User: The target is a DUF3558 domain-containing protein from Actinomycetes.

Target sequence: MSSWKRAMLAAVSGVALLGALGCSPSGSGDTSDSPSATQASGGKSLESLDPCTMLSEAELKSFGLELPGEPTEDLPWSPGCYYEGDPITLTLFKDTRNTVSSNAEKSTWAEFERLQVNGRSGARTITKGATQARICNVMFDAGDGLIQVQATESRLPESVDECAKALEIAKKVEPNVPEPA

Starting binder: ERFRMREFKKKYKNLSKNPTDKELGKALLMAIKEAKGKGDFYAIMFLRDFLPRPEIFDDEQFDLVVEAVDYLDEGNIDKVIELAEKVIKANQ

The predicted pose of the binder on its target:
């Protein structure tokens, strides 16, 4: 009944050939040749990942975030790392219980928009009530679960797009965490 | 001006991860008290720890927090106070 409307998304998926750039095993730009965090992230399970190690100190400072991060565990399956900052505060979560697809079925979202994070299945989400609180999430599949990047504006009056910040940060986190299973 | 979540959390550090309805009602009144003279956005910011992880709450508690935030966004402080006092009284 509505399949033809999705044909426009299929035409955009012809542009997805650009995603093959991330799958280049030849490494024809492979000039660094140094062991990188990418190798470590490719070998780690989500269970063993420390959320406080998903960004470097330089990356954290570039977003205005203060060190050190503070480990959190409000939910046992979803530990995180909290960073105070300006113009945002940030929490990075791993979630070993949910995927982007299982989260899509939850009724707690005011907004749930599918997107890709460097080619990974992901979503931009806002919990009911959280628009008013200036909290935005970008999540993406990792290992047999997901990573959730939660950005919250820390300035008054309101000065940033926390969703744009969450997406920007998610793109930096993505290379450092396990590939989706 | 910058909102400092760590300083705010010190006032809520003893709030249970599974709060009672009475604890939530008291947190709503505290958020209003802390926002007094600063505006509705400050009251919403005091509730920020309760919004991002809805799995902490049962469905009724989650709906209460969402309702409180909606009243604050409309500038309806009196409704938030009524909601909080009703929940506190019902649990005596």
């Amino acid at each position: 009944m509505s399949s033809w409307k999705r044909a426009m998304l299929a035409a955009v998926s012809g542009v997805a050939l650009l995603g093959a750039l991330g799958c280049s095993p030849s490494g024809s730009g492979d000039t660094s040749d140094s062991p990188s965090a990418t190798q470590a992230s490719g070998g780690k399970s989500l269970e063993s990942l420390d959320p406080c190690t998903m960004l470097s100190e330089a990356e954290l400072k570039s977003f205005g975030l203060e060190l050190p991060g503070e480990p959190t565990e409000d939910l046992p399956w979803s530990p995180g790392c909290y960073y105070e900052g300006d113009p945002i505060t940030l929490t990075l979560f791993k979630d070993t219980r949910n995927t982007v697809s299982s989260n899509a079925e939850k009724s707690t979202w005011a907004e749930f928009e599918r997107l890709q994070v460097n080619g990974r299945s992901g979503a931009r989400t806002i919990t009911k009530g959280a628009t008013q609180a200036r909290i935005c999430n970008v999540m993406f599949d990792a290992g047999d679960g997901l990573i959730q990047v939660q950005a919250t504006e820390s300035r008054l009056p309101e000065s940033v797009d926390e969703c744009a910040k969450a997406l920007e940060i998610a793109k930096k986190v993505e290379p450092n965490v396990p590939e989706p299973a | 001006e910058r909102f400092r979540m760590r300083e705010f959390k010190k006032k809520y550090k003893n709030l249970s991860k599974n709060p009672t309805d009475k604890e939530l009602g008291k947190a709503l009144l505290m958020a209003i008290k802390e926002a007094k003279g600063k505006g509705d956005f400050y009251a919403i910011m005091f509730l920020r720890d309760f919004l991002p992880r809805p799995e902490i709450f049962d469905d009724e508690q989650f709906d209460l927090v969402v309702e409180a935030v909606d009243y604050l966004d409309e500038g309806n402080i009196d409704k938030v106070i009524e909601l909080a006092e009703k929940v506190i009284k019902a649990n005596q």

Advisor: All structures and binding effects discussed here are computed predictions, not experimental measurements.

User: What do the binder substitutions K9N, Y42F and R53K do?

Advisor: Predicted affinity decreases sharply, so the starting design remains the baseline. There, K9 has no stable contact, Y42 rests against target L156, and loop residue R53 touches target L75 and F93 while hydrogen-bonding to S78. The variant cannot be placed reliably. Lysine keeps the charge but may lack arginine's reach and flat packing surface.

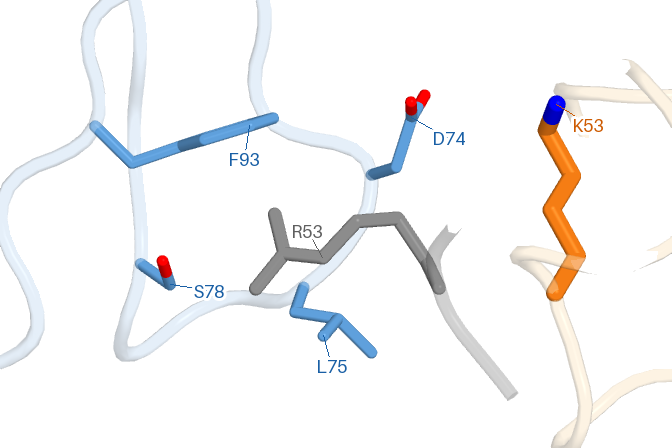
R53K overlaid on the baseline pose, with the old side chain gray, the new orange, and target D74, L75, S78 and F93 blue. Each close-up shows one of several predicted models, with close polar atoms joined by dashes; only those that persist from model to model count as bonds in the text.

User: What about L47V and P52S, in helix 3?

Advisor: Predicted affinity increases greatly, making this variant the baseline. Position 47 has no steady contact either way. P52 lies against target I135 and Q150, whereas S52 hydrogen-bonds to Q150 through its backbone, plausibly because replacing proline frees an amide hydrogen. Binder K17 also gains packing against target L75 and W77. Neither substitution is tested alone.

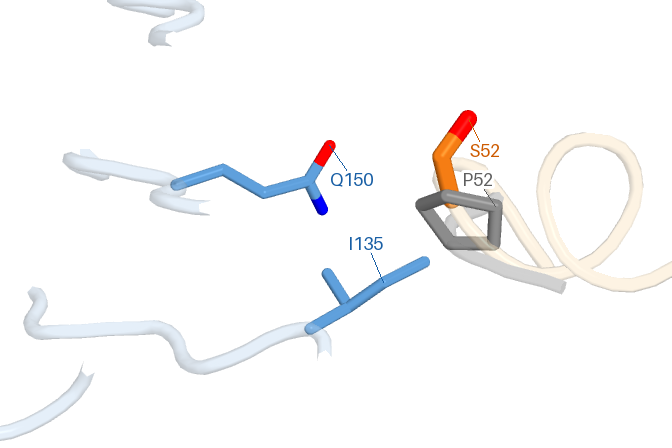
P52S beside target I135 and Q150.

User: And M5D, R48N and R53L?

Advisor: Computed binding goes far down, with no dependable pose. In the baseline, M5's backbone bonds to target E84, and R48 bonds to the backbone of target A133 and R134. Asparagine may be too short there, while leucine cannot reproduce R53's side-chain hydrogen bonds.

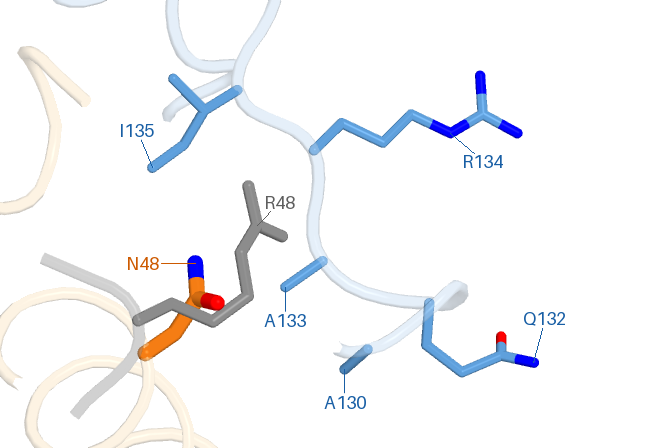
R48N on the baseline pose, near target A133, R134 and I135.

User: How do R2K, F41Y and V69S fare?

Advisor: The modelled interaction gets stronger, and this becomes the baseline. K2 keeps the salt bridge to target E66. Y41 retains packing against target L156 and adds hydrogen bonds to the S154 and R155 backbone. In helix 4, S69 bonds to the backbone of target G129, which valine only grazes. The new hydroxyls probably help, though their contributions cannot be separated.

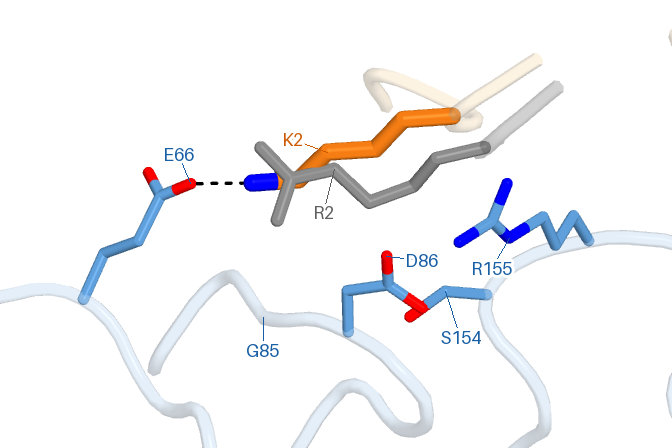
R2K near target E66, G85 and D86.

User: What happens with E1K, R53Q and E55D?

Advisor: Predicted affinity is much lower, and the placement is uncertain. Baseline E1 only brushes target R155, but E55 lies against target L75 and W77 and pairs with K106. Shorter aspartate may compromise that fit, and glutamine removes R53's charge beside target D74.

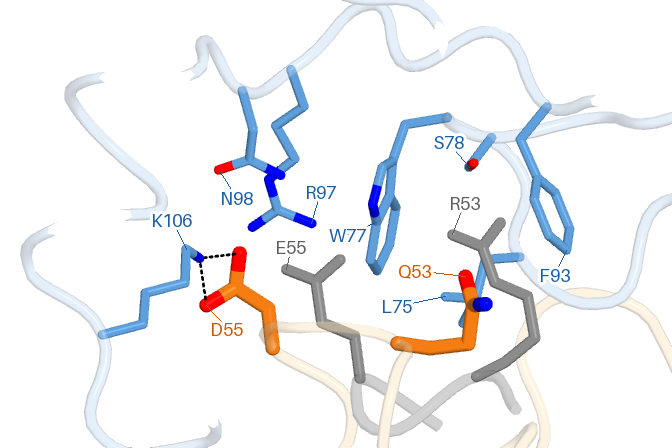
E55D and R53Q among target L75, W77, S78, F93 and K106.

User: And E1K with R4K?

Advisor: Computed binding goes down, so the baseline stays. Position 1 remains peripheral. R4 forms salt bridges with target E66 and E84, whereas K4 keeps only the E66 bridge, suggesting that arginine's broader charged group spans these acids better. Binder I44 and M45 also lose packing.

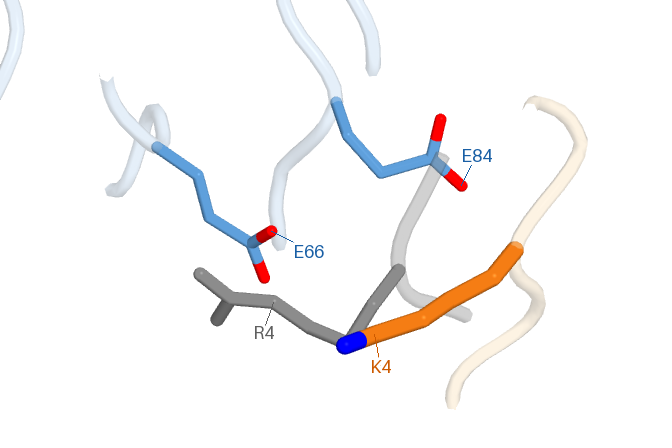
R4K with target E66 and E84.

User: What do K2G and E55F do?

Advisor: The modelled interaction gets much weaker, and no reliable arrangement emerges. The substitutions remove the charges that pair with target E66 and K106, respectively, which may explain the loss.

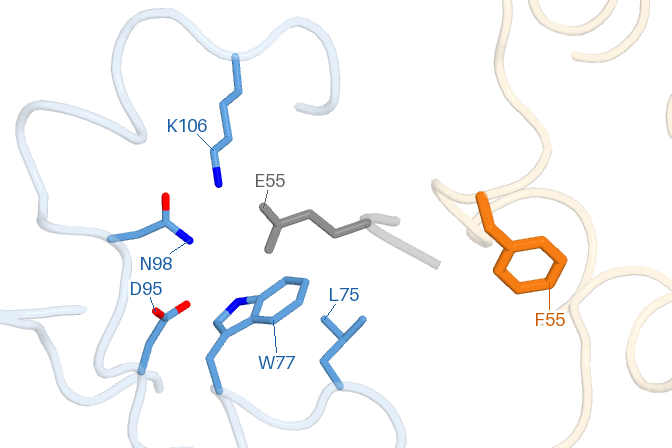
E55F on the baseline pose, near target L75, W77 and K106.

User: How about K10W, Y41R and R53L?

Advisor: Predicted affinity decreases steeply, leaving the pose unresolved. K10 has no lasting contact in the baseline, so likelier causes are the loss of Y41's ring against target R155 and L156, or of R53's hydrogen bonds to target S78 and Q148.

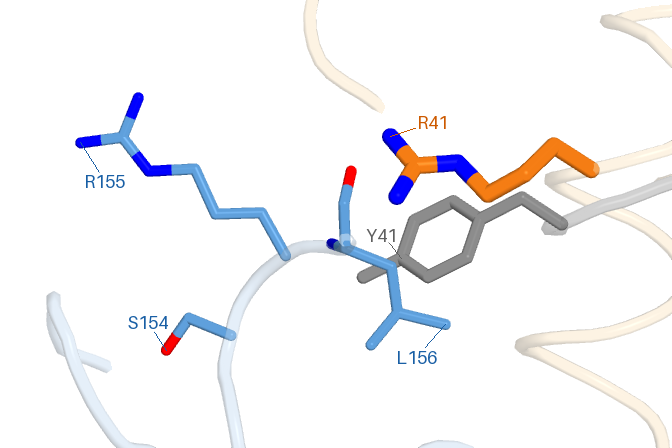
Y41R on the baseline pose, beside target S154, R155 and L156.

User: And F3Y, Y41R and E55K?

Advisor: Computed binding drops sharply, without a trustworthy pose. F3 bonds to target S154 backbone to backbone, which tyrosine could also do. However, Y41 loses its ring, and E55K puts a positive charge where target K106 would probably repel it.

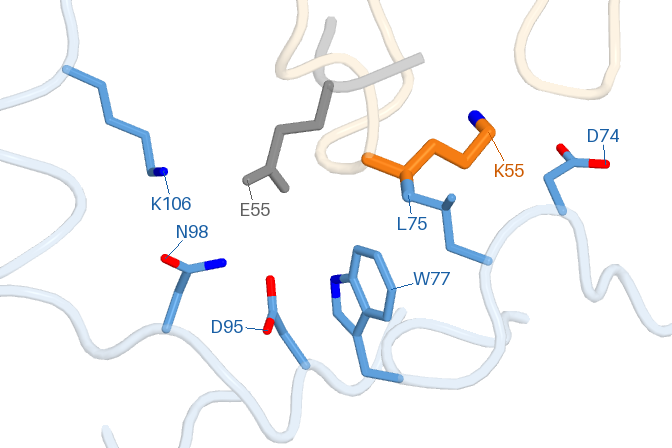
E55K near target W77, D95 and K106.

User: What comes of I44K and V66M?

Advisor: Predicted affinity is far lower. I44 rests on target Q132, but K44 finds no stable partner, while M66 keeps valine's contacts with target K128 and G129. Binder R4 and R6 also lose their salt bridges to target E84. Lost packing at 44 may contribute, but the local contacts do not explain those distant changes.

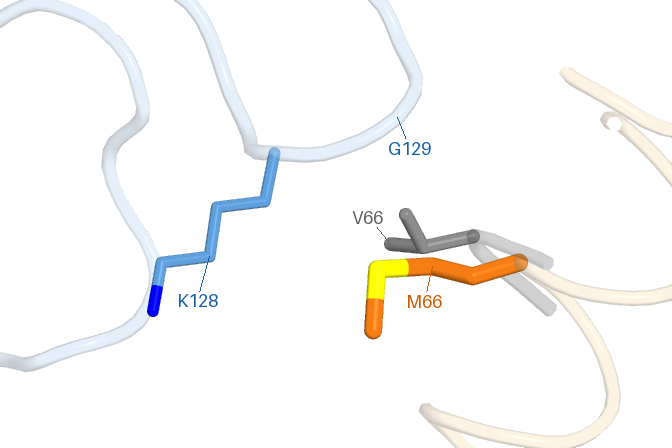
V66M against target K128 and G129.

User: What about L51E and V66Y?

Advisor: The modelled interaction weakens greatly, and the binder has no clear placement. Baseline L51 and V66 both sit against target G129. Burying a charge or adding a bulky ring could disrupt this close approach.

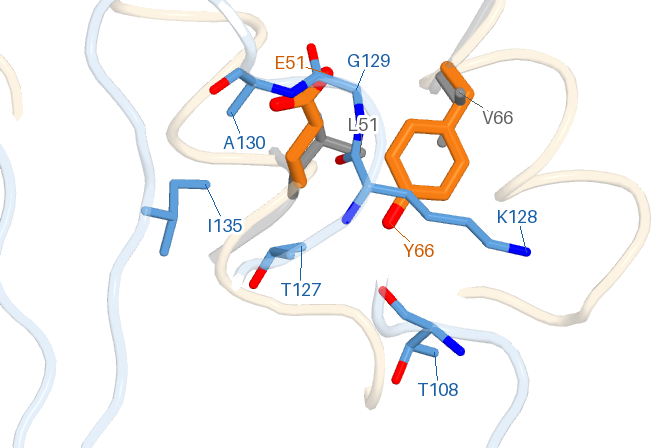
L51E and V66Y on the baseline pose, near target K128, G129 and A130.

User: And Y41F with S69D?

Advisor: Predicted affinity decreases markedly, with no settled pose. Phenylalanine lacks the hydroxyl suited to the backbone of target S154 and R155, and aspartate cannot replace serine as a hydrogen-bond donor near target G129. This supports a role for the hydroxyls without isolating either.

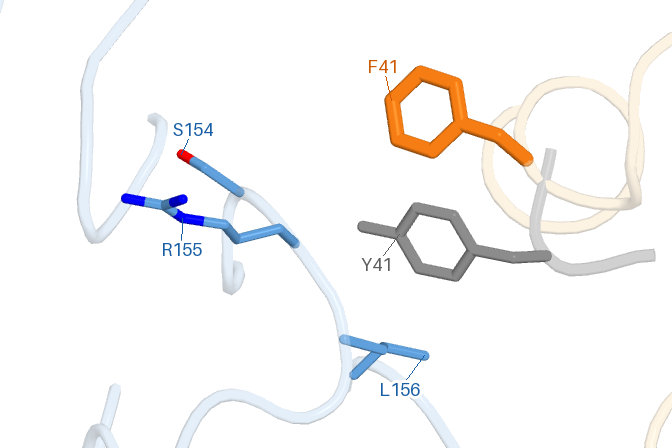
Y41F on the baseline pose, beside target S154, R155 and L156.

User: How do R6M, R48K and I56Y fare?

Advisor: Computed binding goes down a long way. M6 keeps the backbone bond to target E84 but loses arginine's salt bridges to E70 and E84. K48 touches only target A133, giving up R48's hydrogen bond there and its packing against A130, I135 and T152. Y56 adds a hydrogen bond to target D74, apparently too little to compensate.

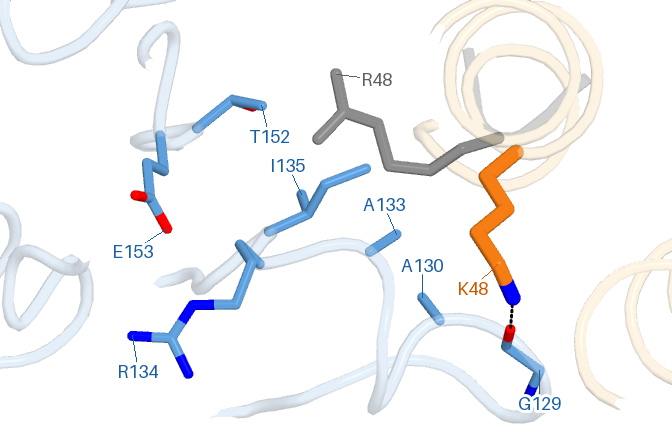
R48K near target A130, A133, I135 and T152.

User: What do K9F and S69V do?

Advisor: Predicted affinity is much lower, and the variant's contacts are uncertain. K9, in helix 1, normally leans on target Y82, where a rigid ring may fit poorly. Valine at 69 removes the hydroxyl beside target G129.

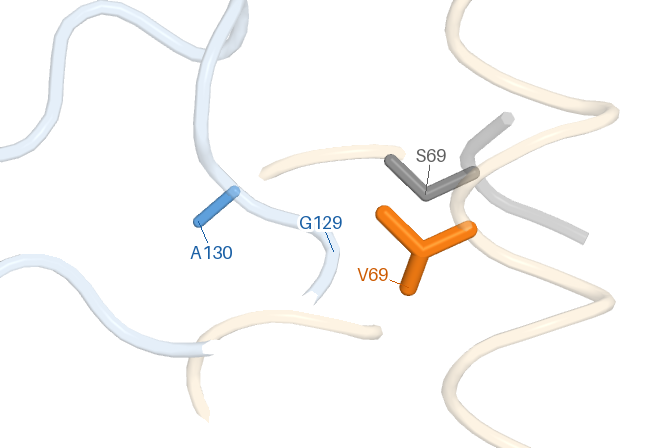
S69V beside target G129 and A130.

User: And R48N with R53I?

Advisor: The modelled interaction gets far weaker, with no convincing pose. Baseline R48 and R53 reach the target backbone at A133 and S78, respectively. Short asparagine and nonpolar isoleucine seem unable to replace those links.

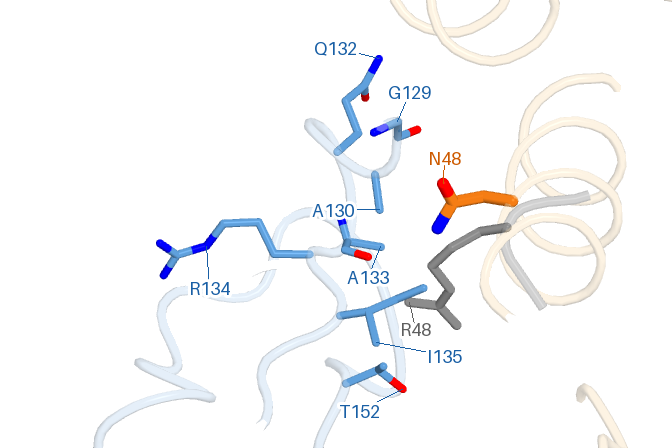
R48N on the baseline pose, near target A133, I135 and T152.

User: What about E1Q, M5R and P54L?

Advisor: Computed binding falls steeply, and no reliable complex emerges. Baseline E1 is peripheral, M5 bonds through its backbone to target E84, and P54 touches target T108. These contacts offer no clear explanation, though proline may help shape the loop carrying R53 and E55.

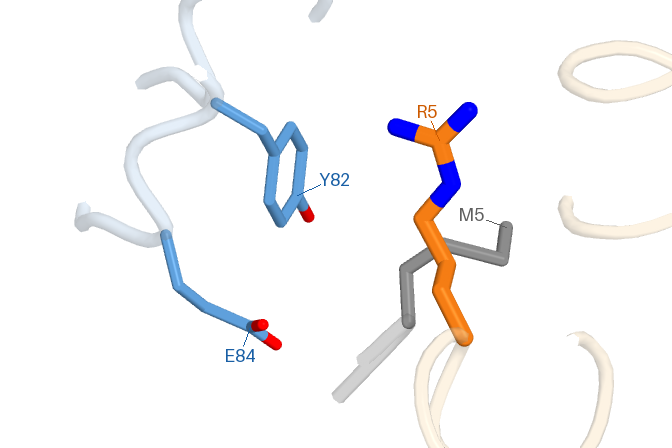
M5R on the baseline pose, near target Y82 and E84.

User: What happens with R4Y, Y41I and S69L?

Advisor: Predicted affinity decreases greatly, leaving the orientation in doubt. The variant removes the charge pairing with target E66 and E84, along with the hydroxyls facing target S154 and G129. Any of these losses could matter.

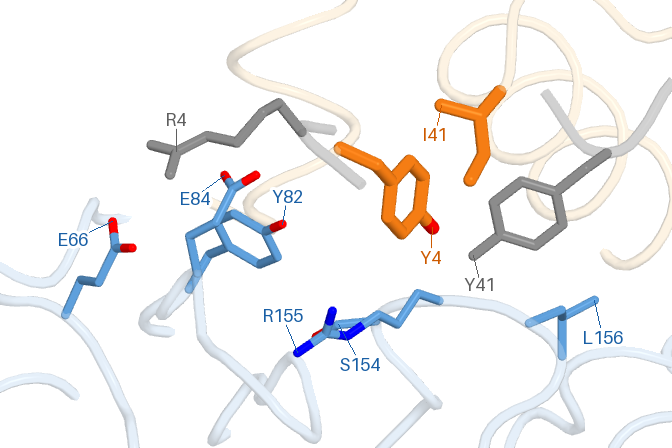
Y41I and R4Y on the baseline pose, with target E66, E84, S154 and L156.

User: And R53D with I56W?

Advisor: The modelled interaction gets much weaker, without a dependable pose. R53 and I56 both lie against target D74. Aspartate would probably repel that acid, and tryptophan may crowd it and neighbouring L75.

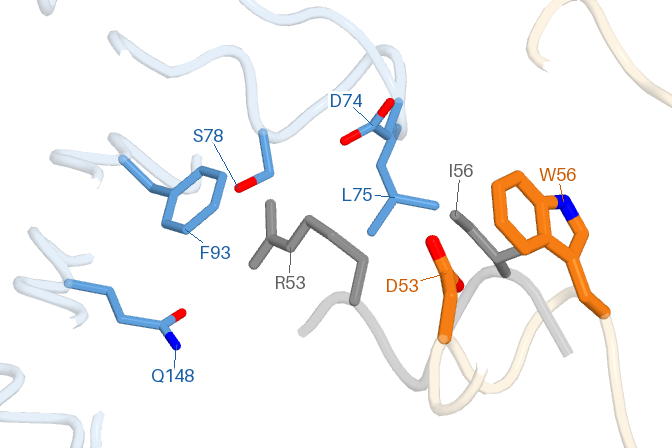
R53D and I56W on the baseline pose, near target D74, L75, S78 and F93.

User: Which design is best overall, and what does this target want?

Advisor: The best carries L47V, P52S, R2K, F41Y and V69S, with a confidently modelled interface and far higher predicted affinity than the start.

Its sequence: EKFRMREFKKKYKNLSKNPTDKELGKALLMAIKEAKGKGDYYAIMFVRDFLSRPEIFDDEQFDLVVEASDYLDEGNIDKVIELAEKVIKANQ

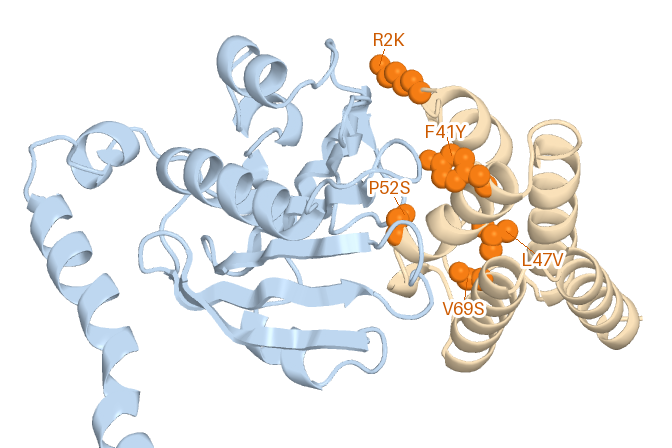
The final complex, with the target pale blue, the binder pale orange, and side chains differing from the start as orange spheres.

The predictions favor positive side chains at binder positions 2, 4 and 6, facing target E66, E70 and E84. They favor arginines at 48 and 53, which combine packing with hydrogen bonds to the target backbone, and glutamate at 55 opposite target K106. Binder Y41 and S69 offer hydroxyls to the target backbone, S52 bonds through its own backbone, and I44, L51, I56 and V66 supply nonpolar packing.

Because every variant combines substitutions, these preferences are inferences. They argue against shortening the arginines, even to lysine at 4, 48 or 53, removing the hydroxyls at 41 and 69, reversing the charges at 53 and 55, or putting charges or large rings at the nonpolar packing positions.